# Reading a nanobody interface, mutation by mutation

We start with a nanobody (VHH) modelled against a helix-turn-helix transcriptional regulator from Steroidobacteraceae.

Target: MSTIRAESKRYFAALGAHICQLRKARGMTQAELSRAIGVSQQAVFAYELGERRVSVLILARVAKVFAMPVEQLIGMARPVHDRKRRVSHRAIRHAERLMALSKTQQRFVVRILDLLEDRSAAGK

Starting nanobody: QVQLVESGGGLVQVGGSLRLSCVVSGSTFDFILMGWYRQAPGKRREMVADIFNTGTLFYAGSVKGRFTISRDNAKKTSYLQMNNVKPEDTGVYYCRLLRGRSYWGQGTQVTVSS

The two are predicted to dock like this:
């Protein structure tokens, strides 16, 4: 029986290897990627080994550098027919509320989510 | 075939200014970065400035605050504005384009005289 901690470790190891593969395919060094996304080279090294979790903000920056959608980058383009992972009606209503906001307000909400995720990762 | 042509090099006095240009031809304009590198006599080629496809800029510490990289996508041109030049800025300046691999120009000489 796998735990959430074990699943997370496997996921970030696979994501890191994928990032490494995509970086190399584009002819980039780790130093160049680190400069492009605003982190240290050591952080890129750790991301690619899966030893450091990639925040949503950093992932978005990597996706932009690689000129690809975030869902393609994370290899998590789930089949649209995966009914076992249906979003709750409450979550749908919250998503609709978010979409009704201005683009500026939506960006603000996303920044708040990023901060909360960073605090959760840092609190480990 | 991708070709990069640098121009704007030459002699400049210490403290002066010079603007380098790099025109890209023969390619799709789908790149990861455009950059400027330099090589002084007897030294390795070093990064001076990069501009990434996202608009992010990066400068070598030795030129930060004095040099500015920019680009004009319509003209497929990268620029390096060199202000307050110093003797150590002397060297051959190369334009670089990264798209799956690196493409380099032939270089343009910059000589800073005292």
């Amino acid at each position: 029986m796998s735990t959430i901690r074990a699943e997370s470790k496997r996921y970030f190891a696979a994501l890191g290897a994928h990032i490494c593969q995509l970086r190399k395919a584009r002819g980039m060094t780790q130093a160049e990627l680190s400069r492009a996304i605003g982190v240290s080279q050591q952080a890129v090294f750790a991301y690619e080994l899966g030893e450091r979790r990639v925040s949503v903000l950093i992932l978005a920056r990597v996706a932009k550098v690689f000129a690809m959608p975030v869902e393609q980058l994370i290899g998590m383009a789930r089949p649209v027919h995966d009914r076992k992972r249906r979003v709750s009606h409450r979550a749908i209503r919250h998503a609709e509320r978010l979409m009704a906001l201005s683009k500026t307000q939506q960006r603000f909400v996303v920044r708040i989510l990023d901060l909360l995720e960073d605090r959760s990762a840092a609190g480990k | 075939q991708v070709q990069l042509v640098e121009s704007g090099g030459g002699l400049v006095q210490v403290g002066g200014s010079l603007r380098l240009s790099c025109v890209v031809s023969g390619s799709t304009f789908d790149f990861i970065l455009m950059g400027w590198y330099r090589q002084a006599p007897g030294k390795r080629r070093e990064m001076v400035a990069d501009i990434f496809n996202t608009g992010t800029l990066f400068y070598a510490g030795s030129v930060k605050g004095r040099f500015t990289i920019s680009r004009d996508n319509a003209k497929k041109t990268s620029y390096l504005q060199m202000n307050n030049v110093k003797p150590e800025d002397t060297g051959v300046y190369y334009c670089r384009l990264l798209r799956g691999r690196s493409y380099w120009g032939q270089g343009t000489q910059v000589t800073v005289s005292s």

Every structure here is a model, and every verdict on binding is a prediction drawn from it, with nothing measured. Numbering runs sequentially along each chain rather than by an antibody scheme.

The nanobody forms salt bridges from D50 to target R35 and from R96 to target E32. In CDR1, I32 rests against target R26 and M28. In CDR2, F52 covers target E32, R35 and A36, F58 leans on target R35, N53 hydrogen-bonds to the backbone of target V65, and T54 meets target K64 and V65. In CDR3, L98 lies over the target's loop residues G27 and M28.

## 1. D50E

What does lengthening an acid with D50E do? It is predicted to stabilize the complex. Glutamate keeps the salt bridge to target R35, though it also approaches the negative charge of target E32. Its extra reach may allow a better bridge that outweighs the repulsion. This becomes the running best.

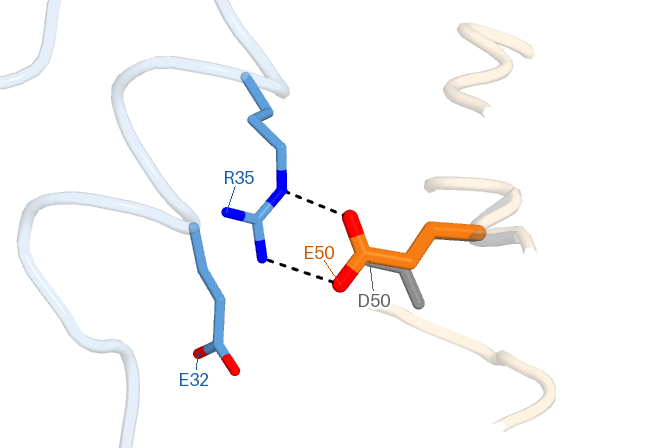
D50E beside target E32 and R35, with the old side chain gray, the new one orange and target residues blue. These views use one predicted model apiece and draw its polar contacts as dashes; the text goes by what most predictions agree on, which may be fewer bonds.

## 2. G100D

How does CDR3 take the added charge of G100D? The mutation is predicted to be very harmful. Glycine only grazes target A25, R26 and G27, while aspartate finds no lasting partner and the nanobody sits differently. The loop may need glycine's small size or flexibility, and G100 stays.

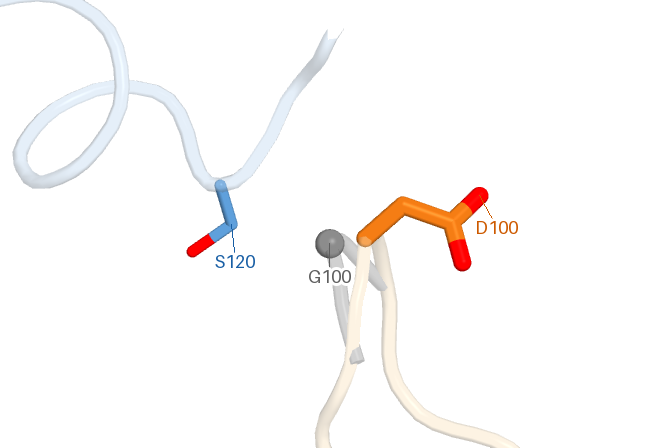
G100D near target S120, with the earlier binder overlaid on the variant's pose.

## 3. E50H

What if E50H puts a ring in place of the acid? This is predicted to destabilize the complex severely. Glutamate pairs with target R35, whereas the histidine variant cannot be placed reliably. A mostly neutral histidine presumably cannot supply that attraction, so we keep E50.

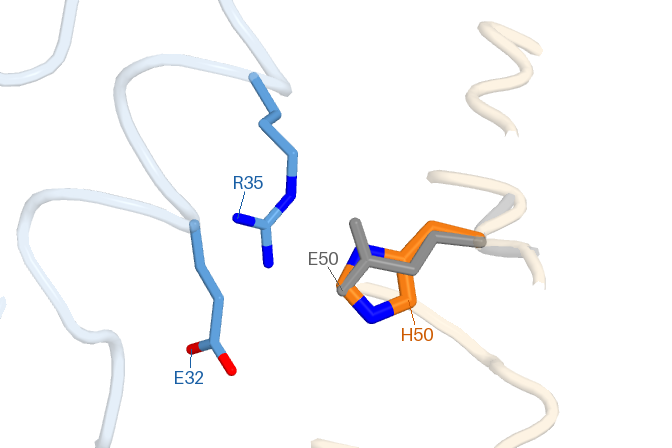
E50H overlaid on the earlier pose, with target E32 and R35.

## 4. L33K

How does a positive charge in CDR1, L33K, fare? It is predicted to do great harm, and L33 remains. Leucine lies against target E32, so lysine might seem a natural partner, yet no dependable arrangement emerges. Repulsion from nearby target R35 or the cost of burying a charge could be responsible.

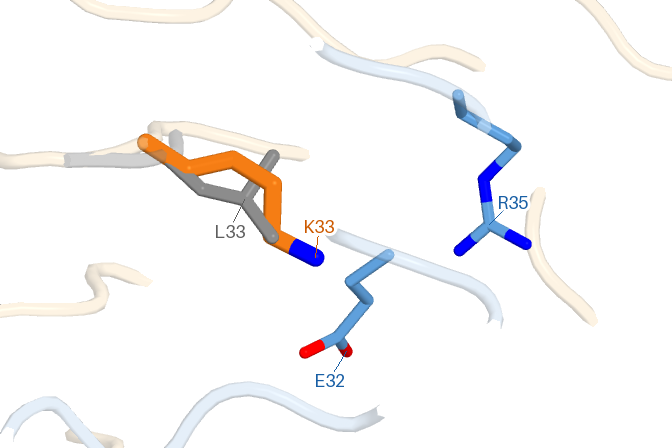
L33K set on the earlier pose, beside target E32 and R35.

## 5. L98D

What follows when L98D trades a hydrocarbon side chain for an acid? Strong destabilization is predicted. Leucine covers target G27 and M28, but the variant adopts another pose, with aspartate near the similarly charged target E7. Losing the nonpolar contact probably matters, and L98 is retained.

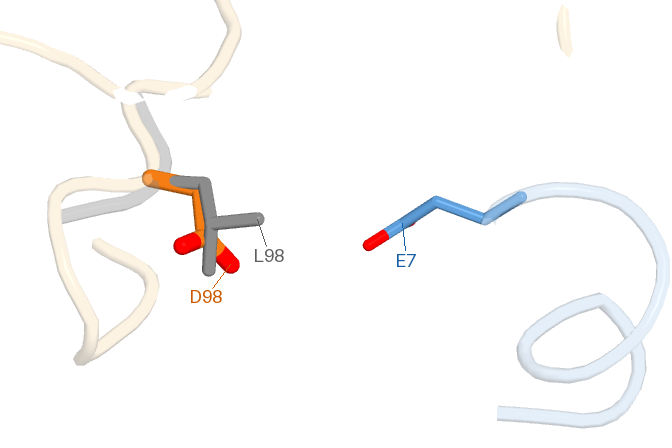
L98D and target E7, with the earlier binder superimposed on the variant's pose.

## 6. R96L/G100R

Suppose R96L/G100R moves an arginine along CDR3: what then? The pair is predicted to be highly harmful and is dropped. Beforehand, R96 bridges to target E32 and G100 skims target A25 through G27. Afterward, the nanobody's placement is uncertain. Either mutation could be to blame, since this round does not separate them.

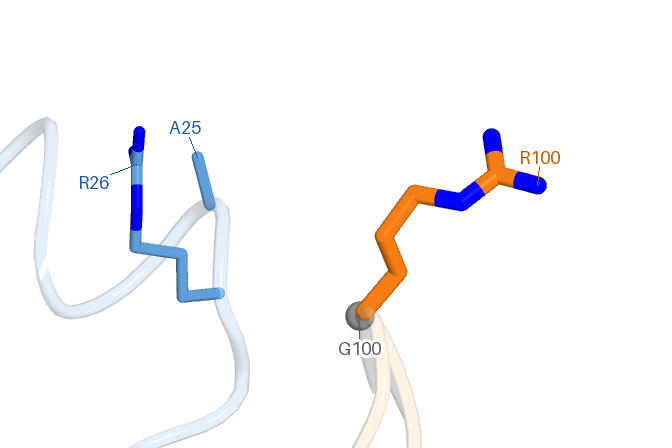
G100R placed on the earlier pose, near target A25 and R26.

## 7. E50Y

Where does the aromatic mutation E50Y leave us? It is predicted to destabilize the complex. Tyrosine lies against target E32 and R35 and hydrogen-bonds to the latter, but the salt bridge is gone. These contacts seem to compensate only partly, which would explain a smaller loss than with histidine. E50 stays.

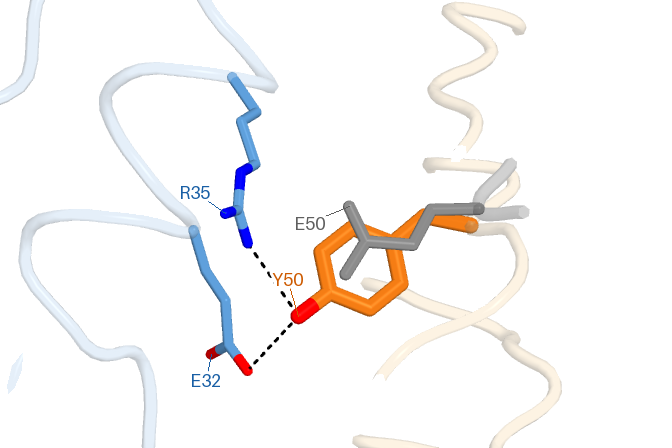
E50Y alongside target E32 and R35.

## 8. T56R/F58V

What comes of growing one CDR2 side chain and shrinking another with T56R/F58V? Together they are predicted to be helpful. Where threonine only brushes target R35 and A36, arginine hydrogen-bonds to the backbone of the former and rests on the latter. Valine preserves phenylalanine's contact with target R35. The added hydrogen bond may contribute, but neither mutation is tested alone. Both join the running best.

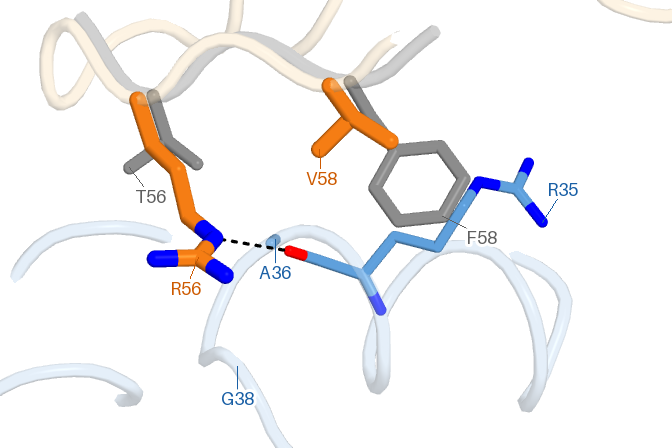
T56R/F58V with target R35, A36 and G38.

## 9. F52L

Does exchanging hydrophobic residues through F52L matter? It is predicted to destabilize the complex greatly. Phenylalanine lies across target R35 and A36, and with leucine the model settles on no trustworthy pose. A broad, flat ring may suit this helix surface better than a branched chain. We keep F52.

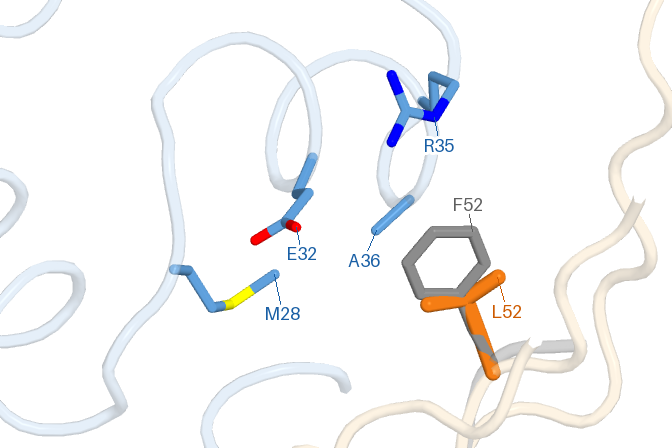
F52L among target M28, E32, R35 and A36.

## 10. E50Q

What happens when E50Q turns the acid into an amide? The prediction is that it does serious harm, so E50 remains. Glutamine has nearly the same shape but cannot form the salt bridge to target R35, and the variant's pose is unresolved. This suggests that the charge itself is important.

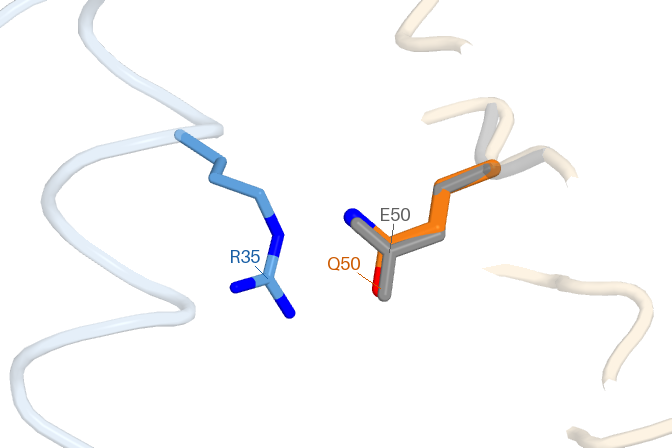
E50Q superimposed on the earlier pose, next to target R35.

## 11. R96N

And how about a short, neutral side chain from R96N? It is predicted to be strongly destabilizing. Arginine pairs with target E32, while the asparagine variant has no convincing placement. Lost charge and reach are likely causes, and the mutation is discarded.

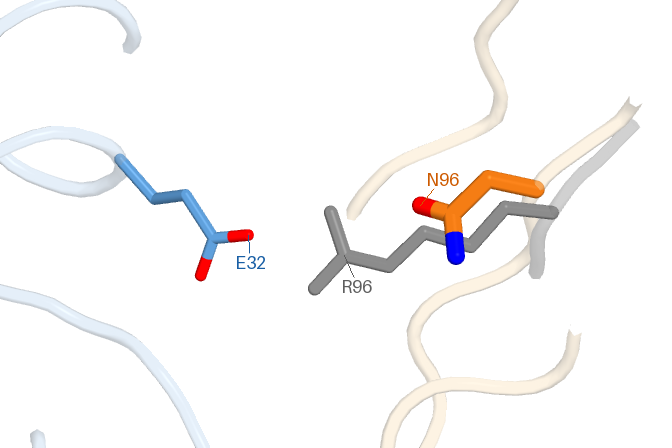
R96N with target E32.

## 12. T54D/L98Q

How does the interface respond to the more polar T54D/L98Q? This pair is predicted to be very harmful, and neither mutation is kept. T54 sits against target K64 and V65, and L98 against target G27 and M28, but the variant yields no reliable contacts to compare. Aspartate could in principle attract the target lysine, though we cannot disentangle its effect from that of losing leucine.

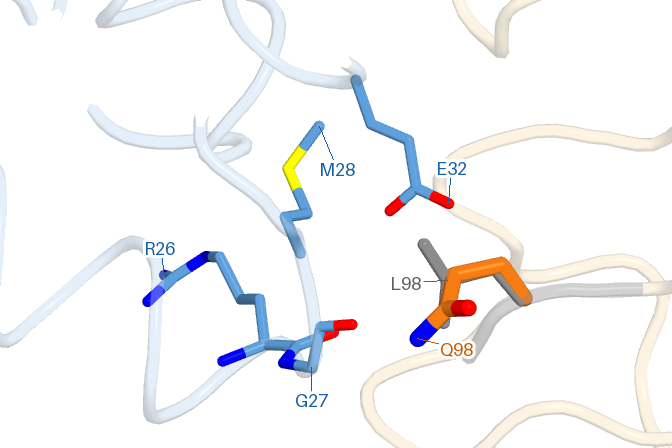
L98Q overlaid on the earlier pose, with target R26, G27, M28 and E32.

## 13. L57I

What does moving a side-chain branch with L57I do? It is predicted to be harmless, with no clear gain. Neither residue keeps contact with the target, which fits the indifferent result. The running best retains L57.

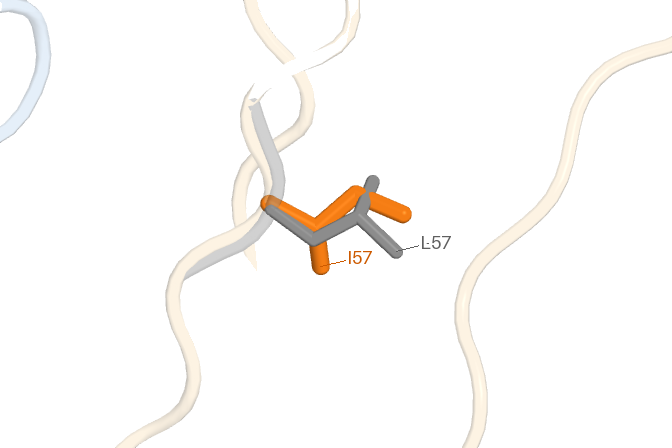
L57I, with the earlier binder overlaid on the variant's pose and no target residue near enough to draw.

## 14. L98F

What about a larger hydrophobic residue, L98F? It is predicted to destabilize the complex sharply. Phenylalanine touches target G27 and M28 just as leucine does, so the contacts do not explain the loss. The ring may simply fit less well, and L98 stays.

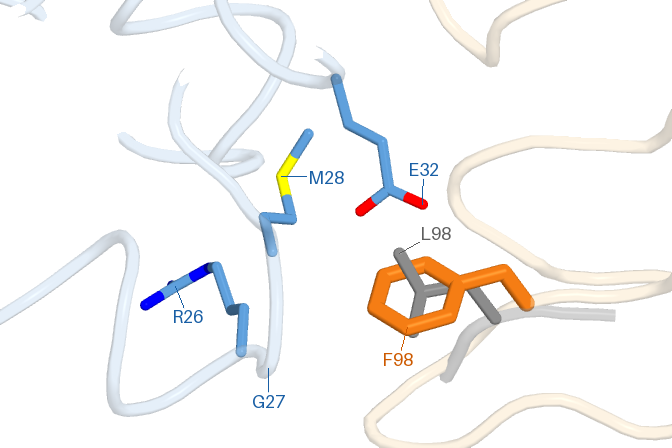
L98F beside target R26, G27, M28 and E32.

## 15. I32F

How does a similar enlargement in CDR1, I32F, play out? Predicted stability is essentially unchanged. The nanobody shifts, and phenylalanine keeps the contact with target R26 while exchanging target M28 for F66. The trade may roughly balance, and I32 remains in the running best.

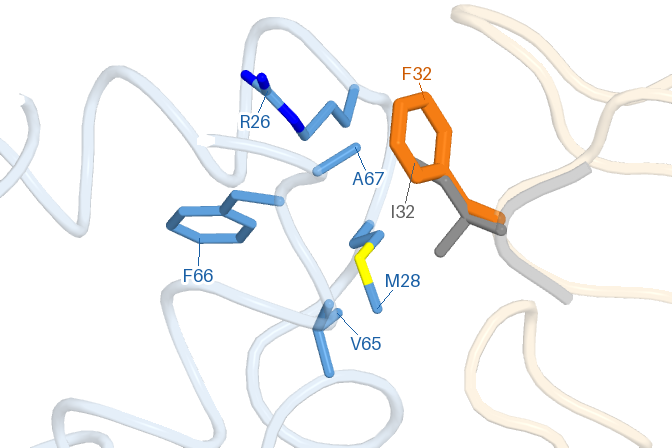
I32F with target R26, M28, V65, F66 and A67.

## 16. R96K

Does swapping one basic residue for another, R96K, make a difference? It is predicted to be helpful and is carried forward. Both side chains form a salt bridge with target E32, so the contacts alone do not account for the gain. Lysine's slimmer tip may be easier to accommodate.

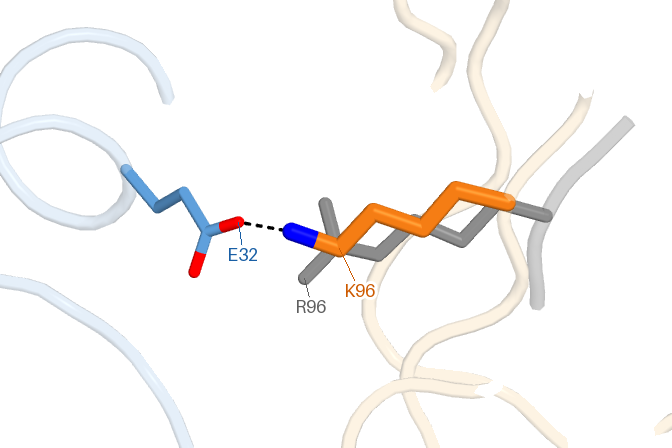
R96K next to target E32.

## 17. K96H

What does K96H do at that same site? It is predicted to be harmful. Lysine's salt bridge gives way to a glancing contact with target E32. The binder's E50 is no longer close to that target acid, but any relief from repulsion apparently fails to repay the lost bridge. K96 stays.

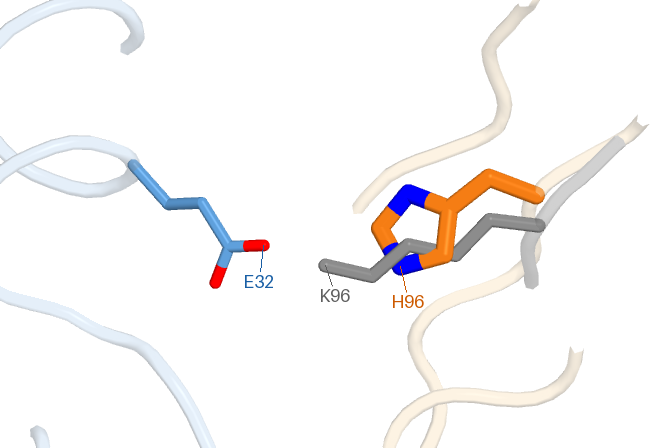
K96H alongside target E32.

## What this target wants

The best design carries D50E/T56R/F58V/R96K. It is predicted to form a far more stable complex than the starting nanobody, and its interface is modelled with confidence.

Final nanobody: QVQLVESGGGLVQVGGSLRLSCVVSGSTFDFILMGWYRQAPGKRREMVAEIFNTGRLVYAGSVKGRFTISRDNAKKTSYLQMNNVKPEDTGVYYCKLLRGRSYWGQGTQVTVSS

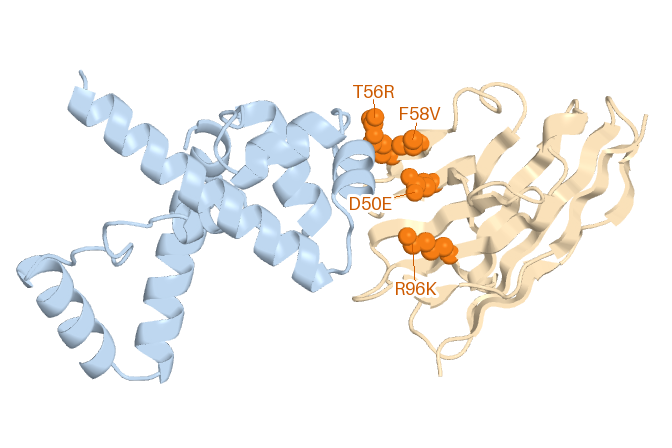
The whole final complex, with the target pale blue, the binder pale orange and the side chains changed from the start as orange spheres.

The predictions favor complementary charges facing the target's R35 and E32: an acid at binder position 50, preferably glutamate, and a base at 96, preferably lysine. Around them, they favor an aromatic ring at 52 over target R35 and A36, leucine at 33 against target E32, and leucine at 98 on target G27 and M28. Binder R56 and V58 are favored as a pair, while N53 and T54 maintain their modelled contacts around target V65 without having been tested individually.

Binder positions 32 and 57 tolerate the hydrophobic swaps tried. The predictions argue against neutralizing 50 or 96, replacing the ring at 52 with leucine, putting lysine at 33 or aspartate at 100, and making 98 acidic or aromatic.